# A nanobody against a Rhodospirillaceae sulfurtransferase

The target is a sulfurtransferase, or possibly one domain of it, from a Rhodospirillaceae bacterium.

Target sequence: MKSIAPAAALKLITAKTAMMIDVREADEYDYENIPGSLLQSLSFFDAELFPDLKDKTLIIMCKAGMRSAAVIKQLEEVGYSDIYNLEGGIVAWEEAKFETEGKKYEALDYQI

Starting nanobody: EVQLVESGGGLVQAGGSLRLSCVASGIIDSDYGMAWYRQPPGNERDWVATIEDGRPYYADSVKGRFTVSRDNAKNTLYLQMNSLEPEDTATYYCWDHSSRIWGQGTLVTVSS

The site centers on the target's Lys63, Ala64, Met66 and Arg67, where a loop runs into a helix and two positive charges flank a hydrophobic patch. Numbering is sequential along each chain and follows no antibody scheme.

All structures here are predicted, and the binding outcomes are computed from them, not measured. Each mutant is built on the template, the best design so far, and compared with it.

## The CDR loops around Met66 and Arg67

The first mutant changes the binder's CDR2: glutamate 52 to valine, aspartate 53 to glutamine and arginine 55 to phenylalanine. Glu52 and Asp53 form salt bridges with target Arg67 and Lys63 respectively, while Arg55 lies against target Glu25. Grafting these swaps onto the template is predicted to loosen its grip greatly. No reliable pose emerges. Removing both acids may be responsible, though no swap is isolated.

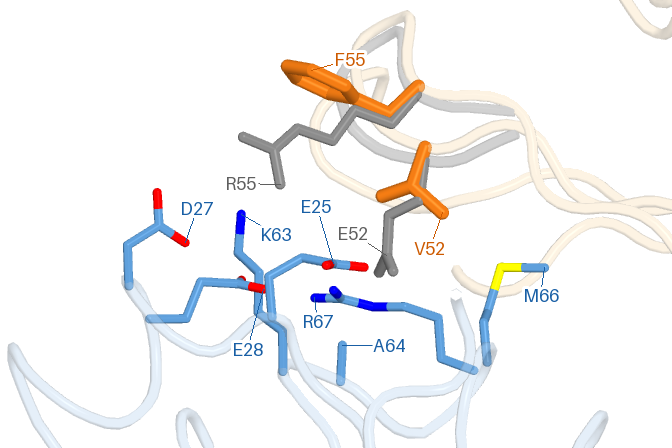
Arginine 55 to phenylalanine and glutamate 52 to valine on the template's pose, with old side chains gray, new ones orange, and target residues including Glu25, Lys63 and Arg67 blue. Dashes in these pictures mark polar contacts in a single prediction; a bond that most other predictions lack is treated as absent in the text.

Next come alanine 35 to tyrosine in CDR1, threonine 50 to tryptophan in CDR2 and arginine 100 to tyrosine in CDR3. Ala35 and Thr50 graze target Met66, and Arg100 has no lasting contact. Applied to the template, the set strongly disfavors predicted binding. The nanobody cannot be placed with confidence, perhaps because two large rings crowd Met66.

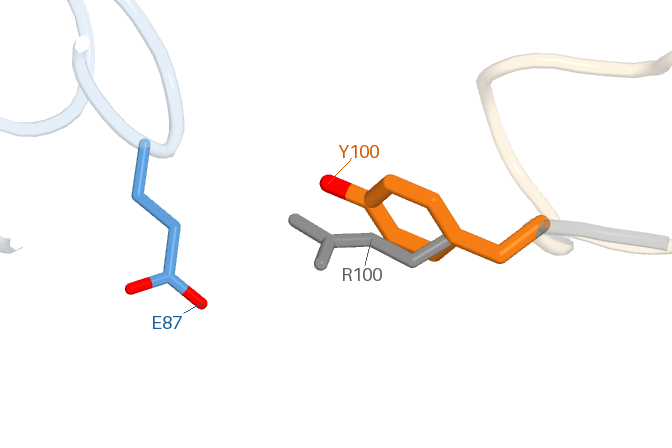
Arginine 100 to tyrosine on the template's pose, with target Glu87.

Threonine 50 to aspartate is paired with tyrosine 57 to phenylalanine, both in CDR2. Thr50 skims target Met66, while Tyr57 rests on target Leu42 and Arg67 and hydrogen-bonds to the latter. In the model, the pair appears to impair binding severely. With no dependable pose, the contacts cannot explain why.

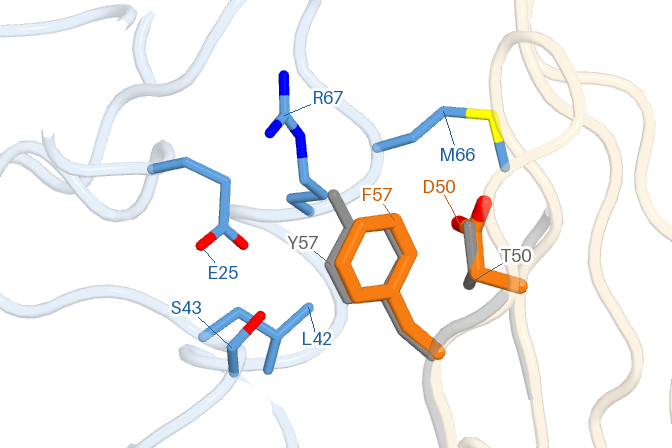
Tyrosine 57 to phenylalanine and threonine 50 to aspartate on the template's pose, with target Leu42, Met66 and Arg67.

In CDR3, histidine 97 to valine replaces a residue that hydrogen-bonds to the backbone of target Ala64 and contacts both Ala64 and Met66. Grafting it onto the template sharply loosens the predicted grip. The pose becomes uncertain, plausibly because valine's side chain cannot form a hydrogen bond.

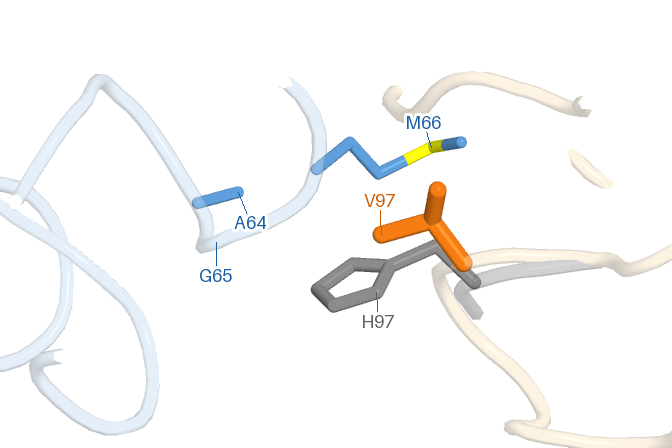
Histidine 97 to valine on the template's pose, with target Ala64, Gly65 and Met66.

Glycine 33 to asparagine in CDR1 accompanies aspartate 53 to threonine. Gly33 brushes target Met66, and Asp53 pairs with target Lys63. Applied to the template, these swaps disfavor computed binding. No clear pose results, and either added bulk or the missing charge could be the cause.

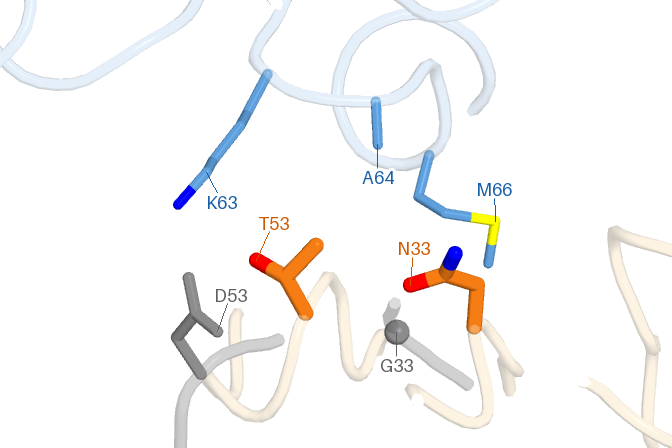
Glycine 33 to asparagine and aspartate 53 to threonine, with target Lys63, Ala64 and Met66.

The next mutant spans all three loops: methionine 34 to leucine, tyrosine 57 to phenylalanine and histidine 97 to asparagine. On the target, Met34 hardly reaches Met66, Tyr57 meets Leu42 and Arg67, and His97 holds Ala64 and Met66. The combination appears to improve predicted binding greatly, and it becomes the template.

Leu34 remains marginal. Phe57 still lies against Arg67, without the hydrogen bond or the Leu42 contact, and Asn97 preserves the Ala64 backbone bond and the Met66 contact. Binder Asp31 and Tyr32 now reach target Val91, although binder Asp29 nears the like-charged target Glu95. Binder Asp46 escapes a similar encounter with target Glu77, while binder Trp47 leaves target Gln74 and Asp53 loses its Lys63 bridge. The nanobody seems to settle differently, but no single swap can take the credit.

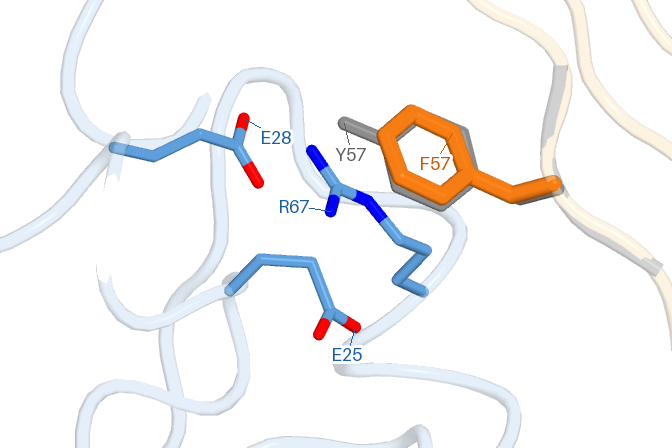
Tyrosine 57 to phenylalanine, with the old binder laid onto the new pose beside target Glu25, Glu28 and Arg67.

Phenylalanine 57 to tyrosine returns a hydroxyl to the ring that rests on target Arg67. Grafting it onto the template is predicted to loosen its grip substantially. No trustworthy pose remains. Since only the hydroxyl differs, this arrangement may lack the room or the polar partner it needs.

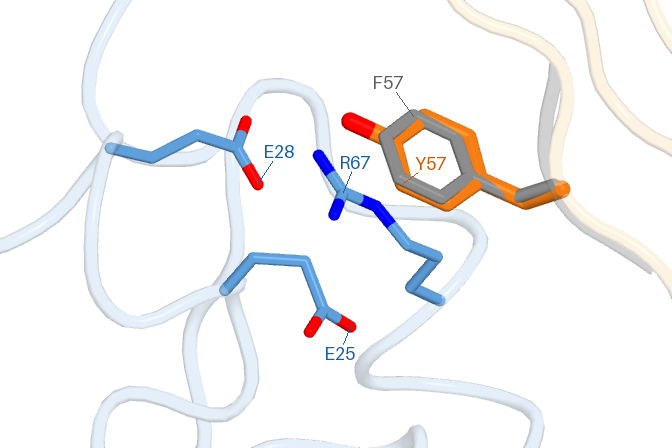
Phenylalanine 57 to tyrosine on the template's pose, with target Glu25, Glu28 and Arg67.

Asparagine 97 to glycine alters the residue that bonds to target Ala64 and touches Met66. Applied to the template, it strongly disfavors modelled binding. Gly97 makes no persistent contact, and binder Arg55 slips off target Glu28. The asparagine side chain probably anchors CDR3.

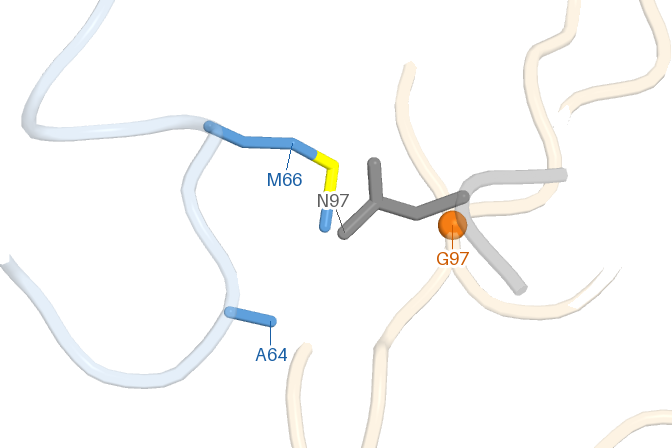
Asparagine 97 to glycine, with target Ala64 and Met66.

## The Val91 edge and the central patch

In CDR1, aspartate 31 to glutamine replaces an acid that forms a salt bridge with target Lys63 and touches Val91. The swap appears to improve predicted binding and is carried forward. Gln31 keeps the Val91 contact, and binder Asp53 regains its bridge to Lys63. A neutral residue here may free the lysine for CDR2 and ease repulsion in an acidic loop.

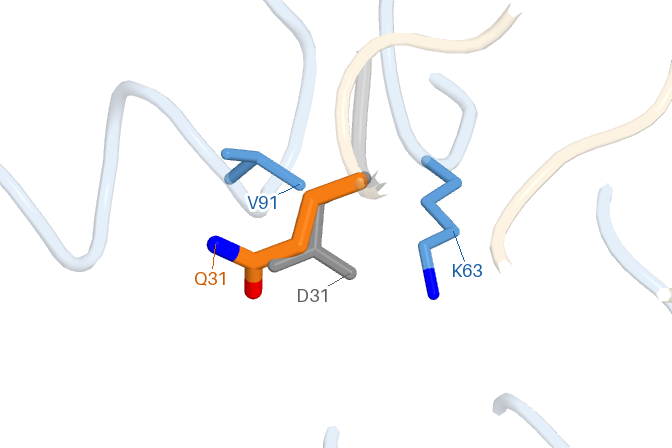
Aspartate 31 to glutamine, with target Lys63 and Val91.

Serine 30 to glutamate in CDR1 comes with threonine 50 to aspartate. Ser30 has no regular partner, and Thr50 now sits against target Met66. Grafting both onto the template tightens its predicted grip, so this mutant takes over as template. Glu30 makes no stable contact, and Asp50 stays on Met66. Binder Ala35 closes onto Met66, and Asp53 onto target Lys63. Extra negative charge may suit this basic stretch, though the two swaps are not separated.

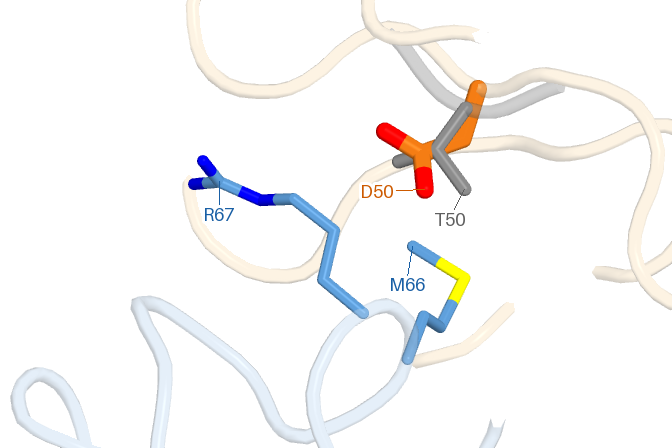
Threonine 50 to aspartate, with target Met66 and Arg67.

Glutamine 31 to aspartate is combined with asparagine 97 to glycine. Gln31 touches target Val91, while Asn97 engages target Ala64 and Met66. Applied to the template, the pair heavily disfavors predicted binding. Asp31 retains Val91, but Gly97 disengages and Asp53 lies less closely against target Lys63. New contacts from binder Tyr32, Arg55 and Trp95 to target Ala64, Glu25 and Met66, respectively, do not compensate. Both swaps may contribute to the loss.

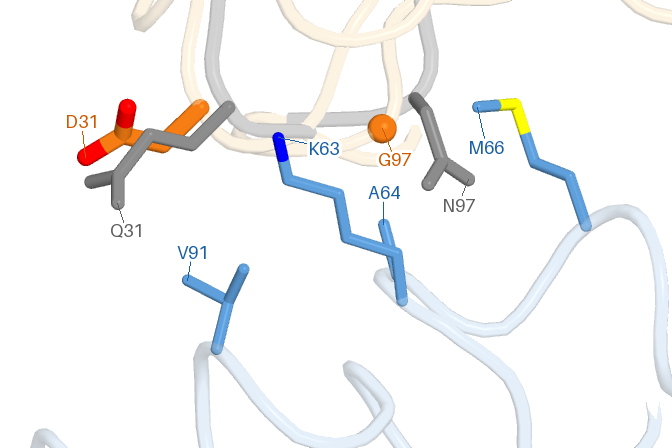
Glutamine 31 to aspartate and asparagine 97 to glycine, with target Lys63, Ala64, Met66 and Val91.

Asparagine 97 to arginine puts a long, positive side chain where the amide meets target Ala64 and Met66. It appears to impair computed binding severely. The model finds no convincing pose. Arginine can donate hydrogen bonds, but it is probably too long to make this one.

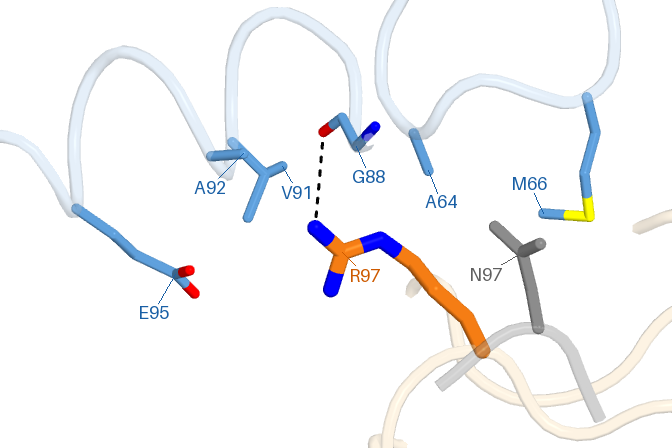
Asparagine 97 to arginine, with target Ala64, Met66, Val91 and Glu95.

## CDR2 and its neighboring loops

Glutamate 52 to aspartate shortens by one carbon the acid that lies along target Lys63 and Met66 and pairs with Arg67. Grafting it onto the template greatly loosens the modelled grip. The pose is unresolved even though the charge is conserved, which suggests that reach matters here.

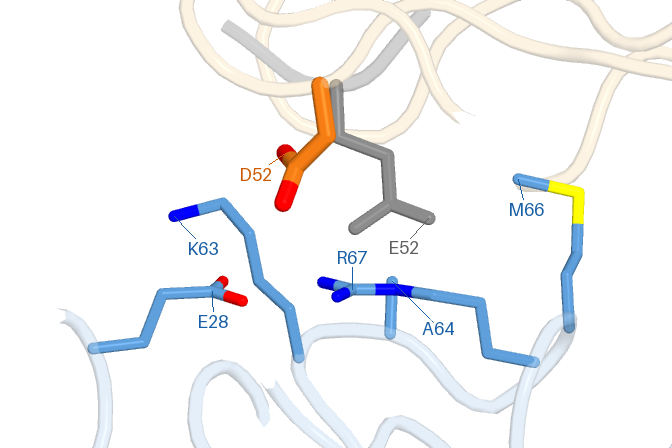
Glutamate 52 to aspartate on the template's pose, with target Lys63, Met66 and Arg67.

Glutamine 31 to aspartate is now tested alone, at the contact with target Val91. Applied to the template, it strongly disfavors predicted binding. No firm pose is found. With binder Asp29 and Glu30 alongside, a third consecutive acid may concentrate too much negative charge near target Glu95.

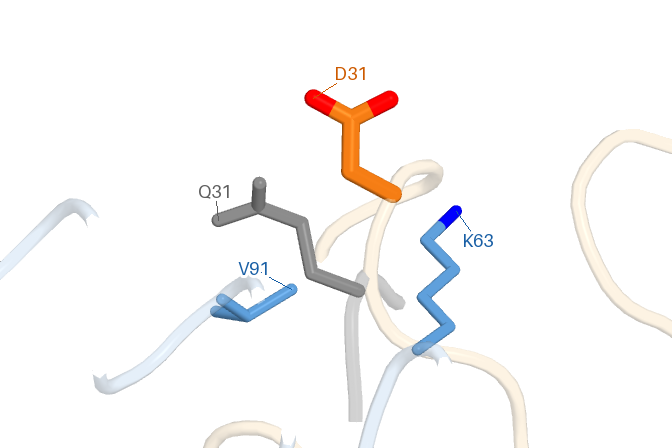
Glutamine 31 to aspartate, with target Lys63 and Val91.

Aspartate 50 to leucine exchanges the acid against target Met66 for a hydrophobic side chain of similar shape. The swap appears to impair modelled binding greatly. Leu50 touches both Met66 and Arg67, binder Phe57 gains target Glu25 and Leu42, and binder Tyr32 gains target Ala64. However, Gln31 leaves target Val91, and Tyr32 and Asp29 draw back from target Glu95. The nanobody may tilt away from that edge, and the added packing seemingly cannot replace the lost contacts and charge.

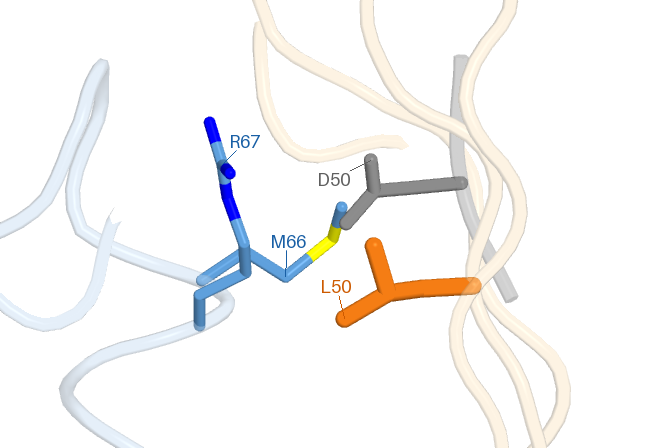
Aspartate 50 to leucine, with target Met66 and Arg67.

Tyrosine 32 to tryptophan enlarges the CDR1 ring that covers target Gly88, Val91 and Glu95 and hydrogen-bonds to Glu95. Grafting it onto the template is expected to loosen its grip sharply. Placement becomes unreliable, probably because the indole is bulkier and lacks tyrosine's hydroxyl.

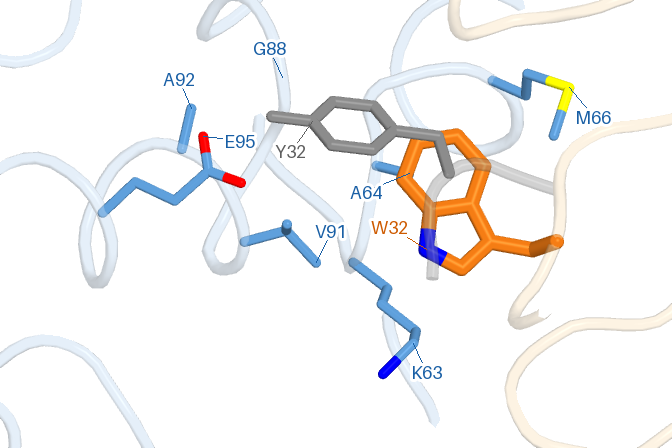
Tyrosine 32 to tryptophan on the template's pose, with target Gly88, Val91 and Glu95.

Glutamate 52 to proline is joined by asparagine 97 to phenylalanine. Glu52 spans target Lys63, Met66 and Arg67, and Asn97 meets target Ala64 and Met66. Applied to the template, the swaps strongly disfavor computed binding. There is no credible pose. Neither new side chain can make its predecessor's polar bond, so either could be responsible.

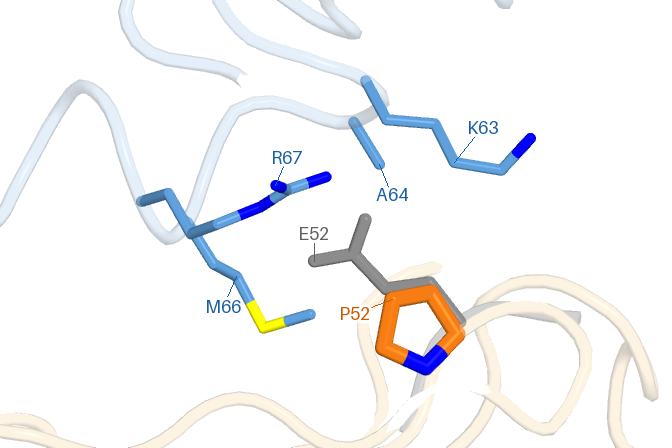
Glutamate 52 to proline on the template's pose, with target Lys63, Met66 and Arg67.

Another mutant combines aspartate 50 to threonine, phenylalanine 57 to tyrosine and asparagine 97 to aspartate. On the target, Asp50 touches Met66, Phe57 lies against Glu28 and Arg67, and Asn97 holds Ala64 and Met66. Together they appear to impair predicted binding severely, leaving no settled pose. Tyrosine was already costly alone, and a charged aspartate side chain cannot donate a hydrogen bond, but each swap's share is unknown.

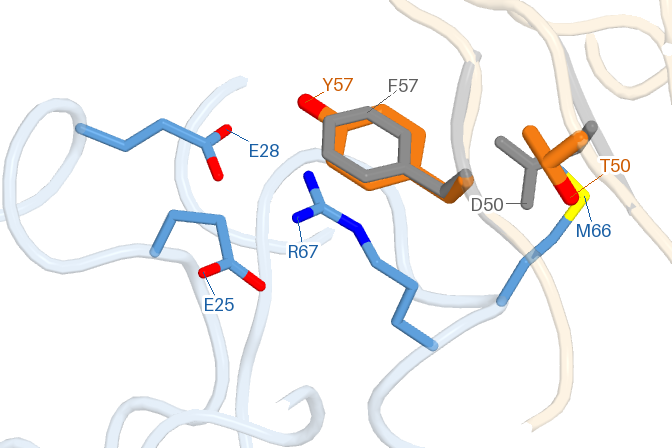
Phenylalanine 57 to tyrosine and aspartate 50 to threonine on the template's pose, with target Glu28, Met66 and Arg67.

Phenylalanine 57 to leucine trades the ring against target Glu28 and Arg67 for a branched side chain. Grafting it onto the template greatly loosens the predicted grip. The pose is again uncertain, suggesting that Arg67 needs a flat aromatic face as well as a hydrophobic neighbor.

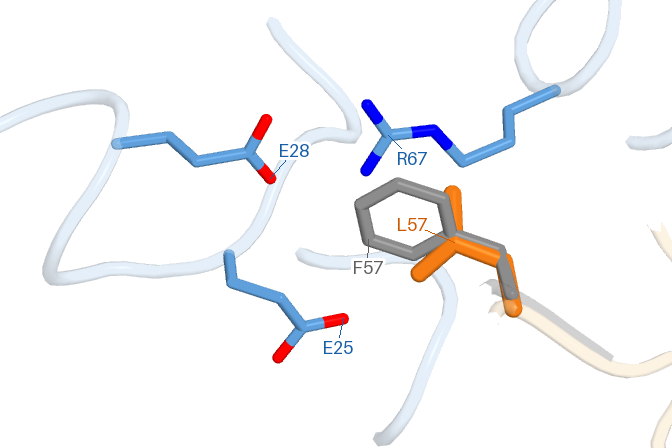
Phenylalanine 57 to leucine on the template's pose, with target Glu25, Glu28 and Arg67.

## The whole interface

The best design carries serine 30 to glutamate, aspartate 31 to glutamine, methionine 34 to leucine, threonine 50 to aspartate, tyrosine 57 to phenylalanine and histidine 97 to asparagine. It is predicted to bind far better than the starting nanobody, with a confidently modelled interface.

Final sequence: EVQLVESGGGLVQAGGSLRLSCVASGIIDEQYGLAWYRQPPGNERDWVADIEDGRPFYADSVKGRFTVSRDNAKNTLYLQMNSLEPEDTATYYCWDNSSRIWGQGTLVTVSS

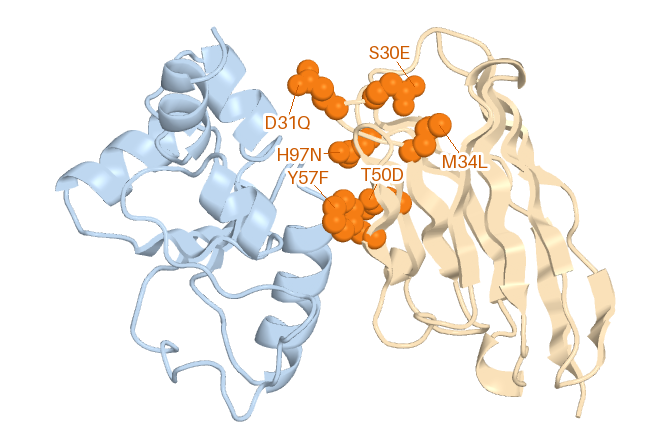
The whole final complex, with the target pale blue, the binder pale orange and side chains that differ from the start as orange spheres.

The predictions favor a binder that surrounds target Met66 and offers acids to Lys63 and Arg67. In CDR2, that means a glutamate at 52 long enough to reach Arg67, aspartate over leucine at 50, and phenylalanine at 57. Binder Asp53 pairs with Lys63, though it is never changed alone. In CDR3, position 97 suits a compact hydrogen-bond donor, asparagine, facing the backbone of target Ala64. In CDR1, neutral Gln31 and Tyr32 cover target Val91, with the tyrosine also bonding to target Glu95.

Around this core, binder Arg55 bridges to target Asp27. In the framework, which no mutant tests, Trp47 rests on target Leu42, Arg67 and Ala70, while Glu44, Arg45 and Asp46 hold target Lys73.

On the binder, the predictions argue against an acid at 31, tryptophan at 32, a shorter acid at 52, tyrosine or leucine at 57, and glycine, valine or arginine at 97. They also favor judging swaps in context: Asp50 and Phe57 together fare badly on the starting nanobody, yet both belong to the design with the best predicted binding.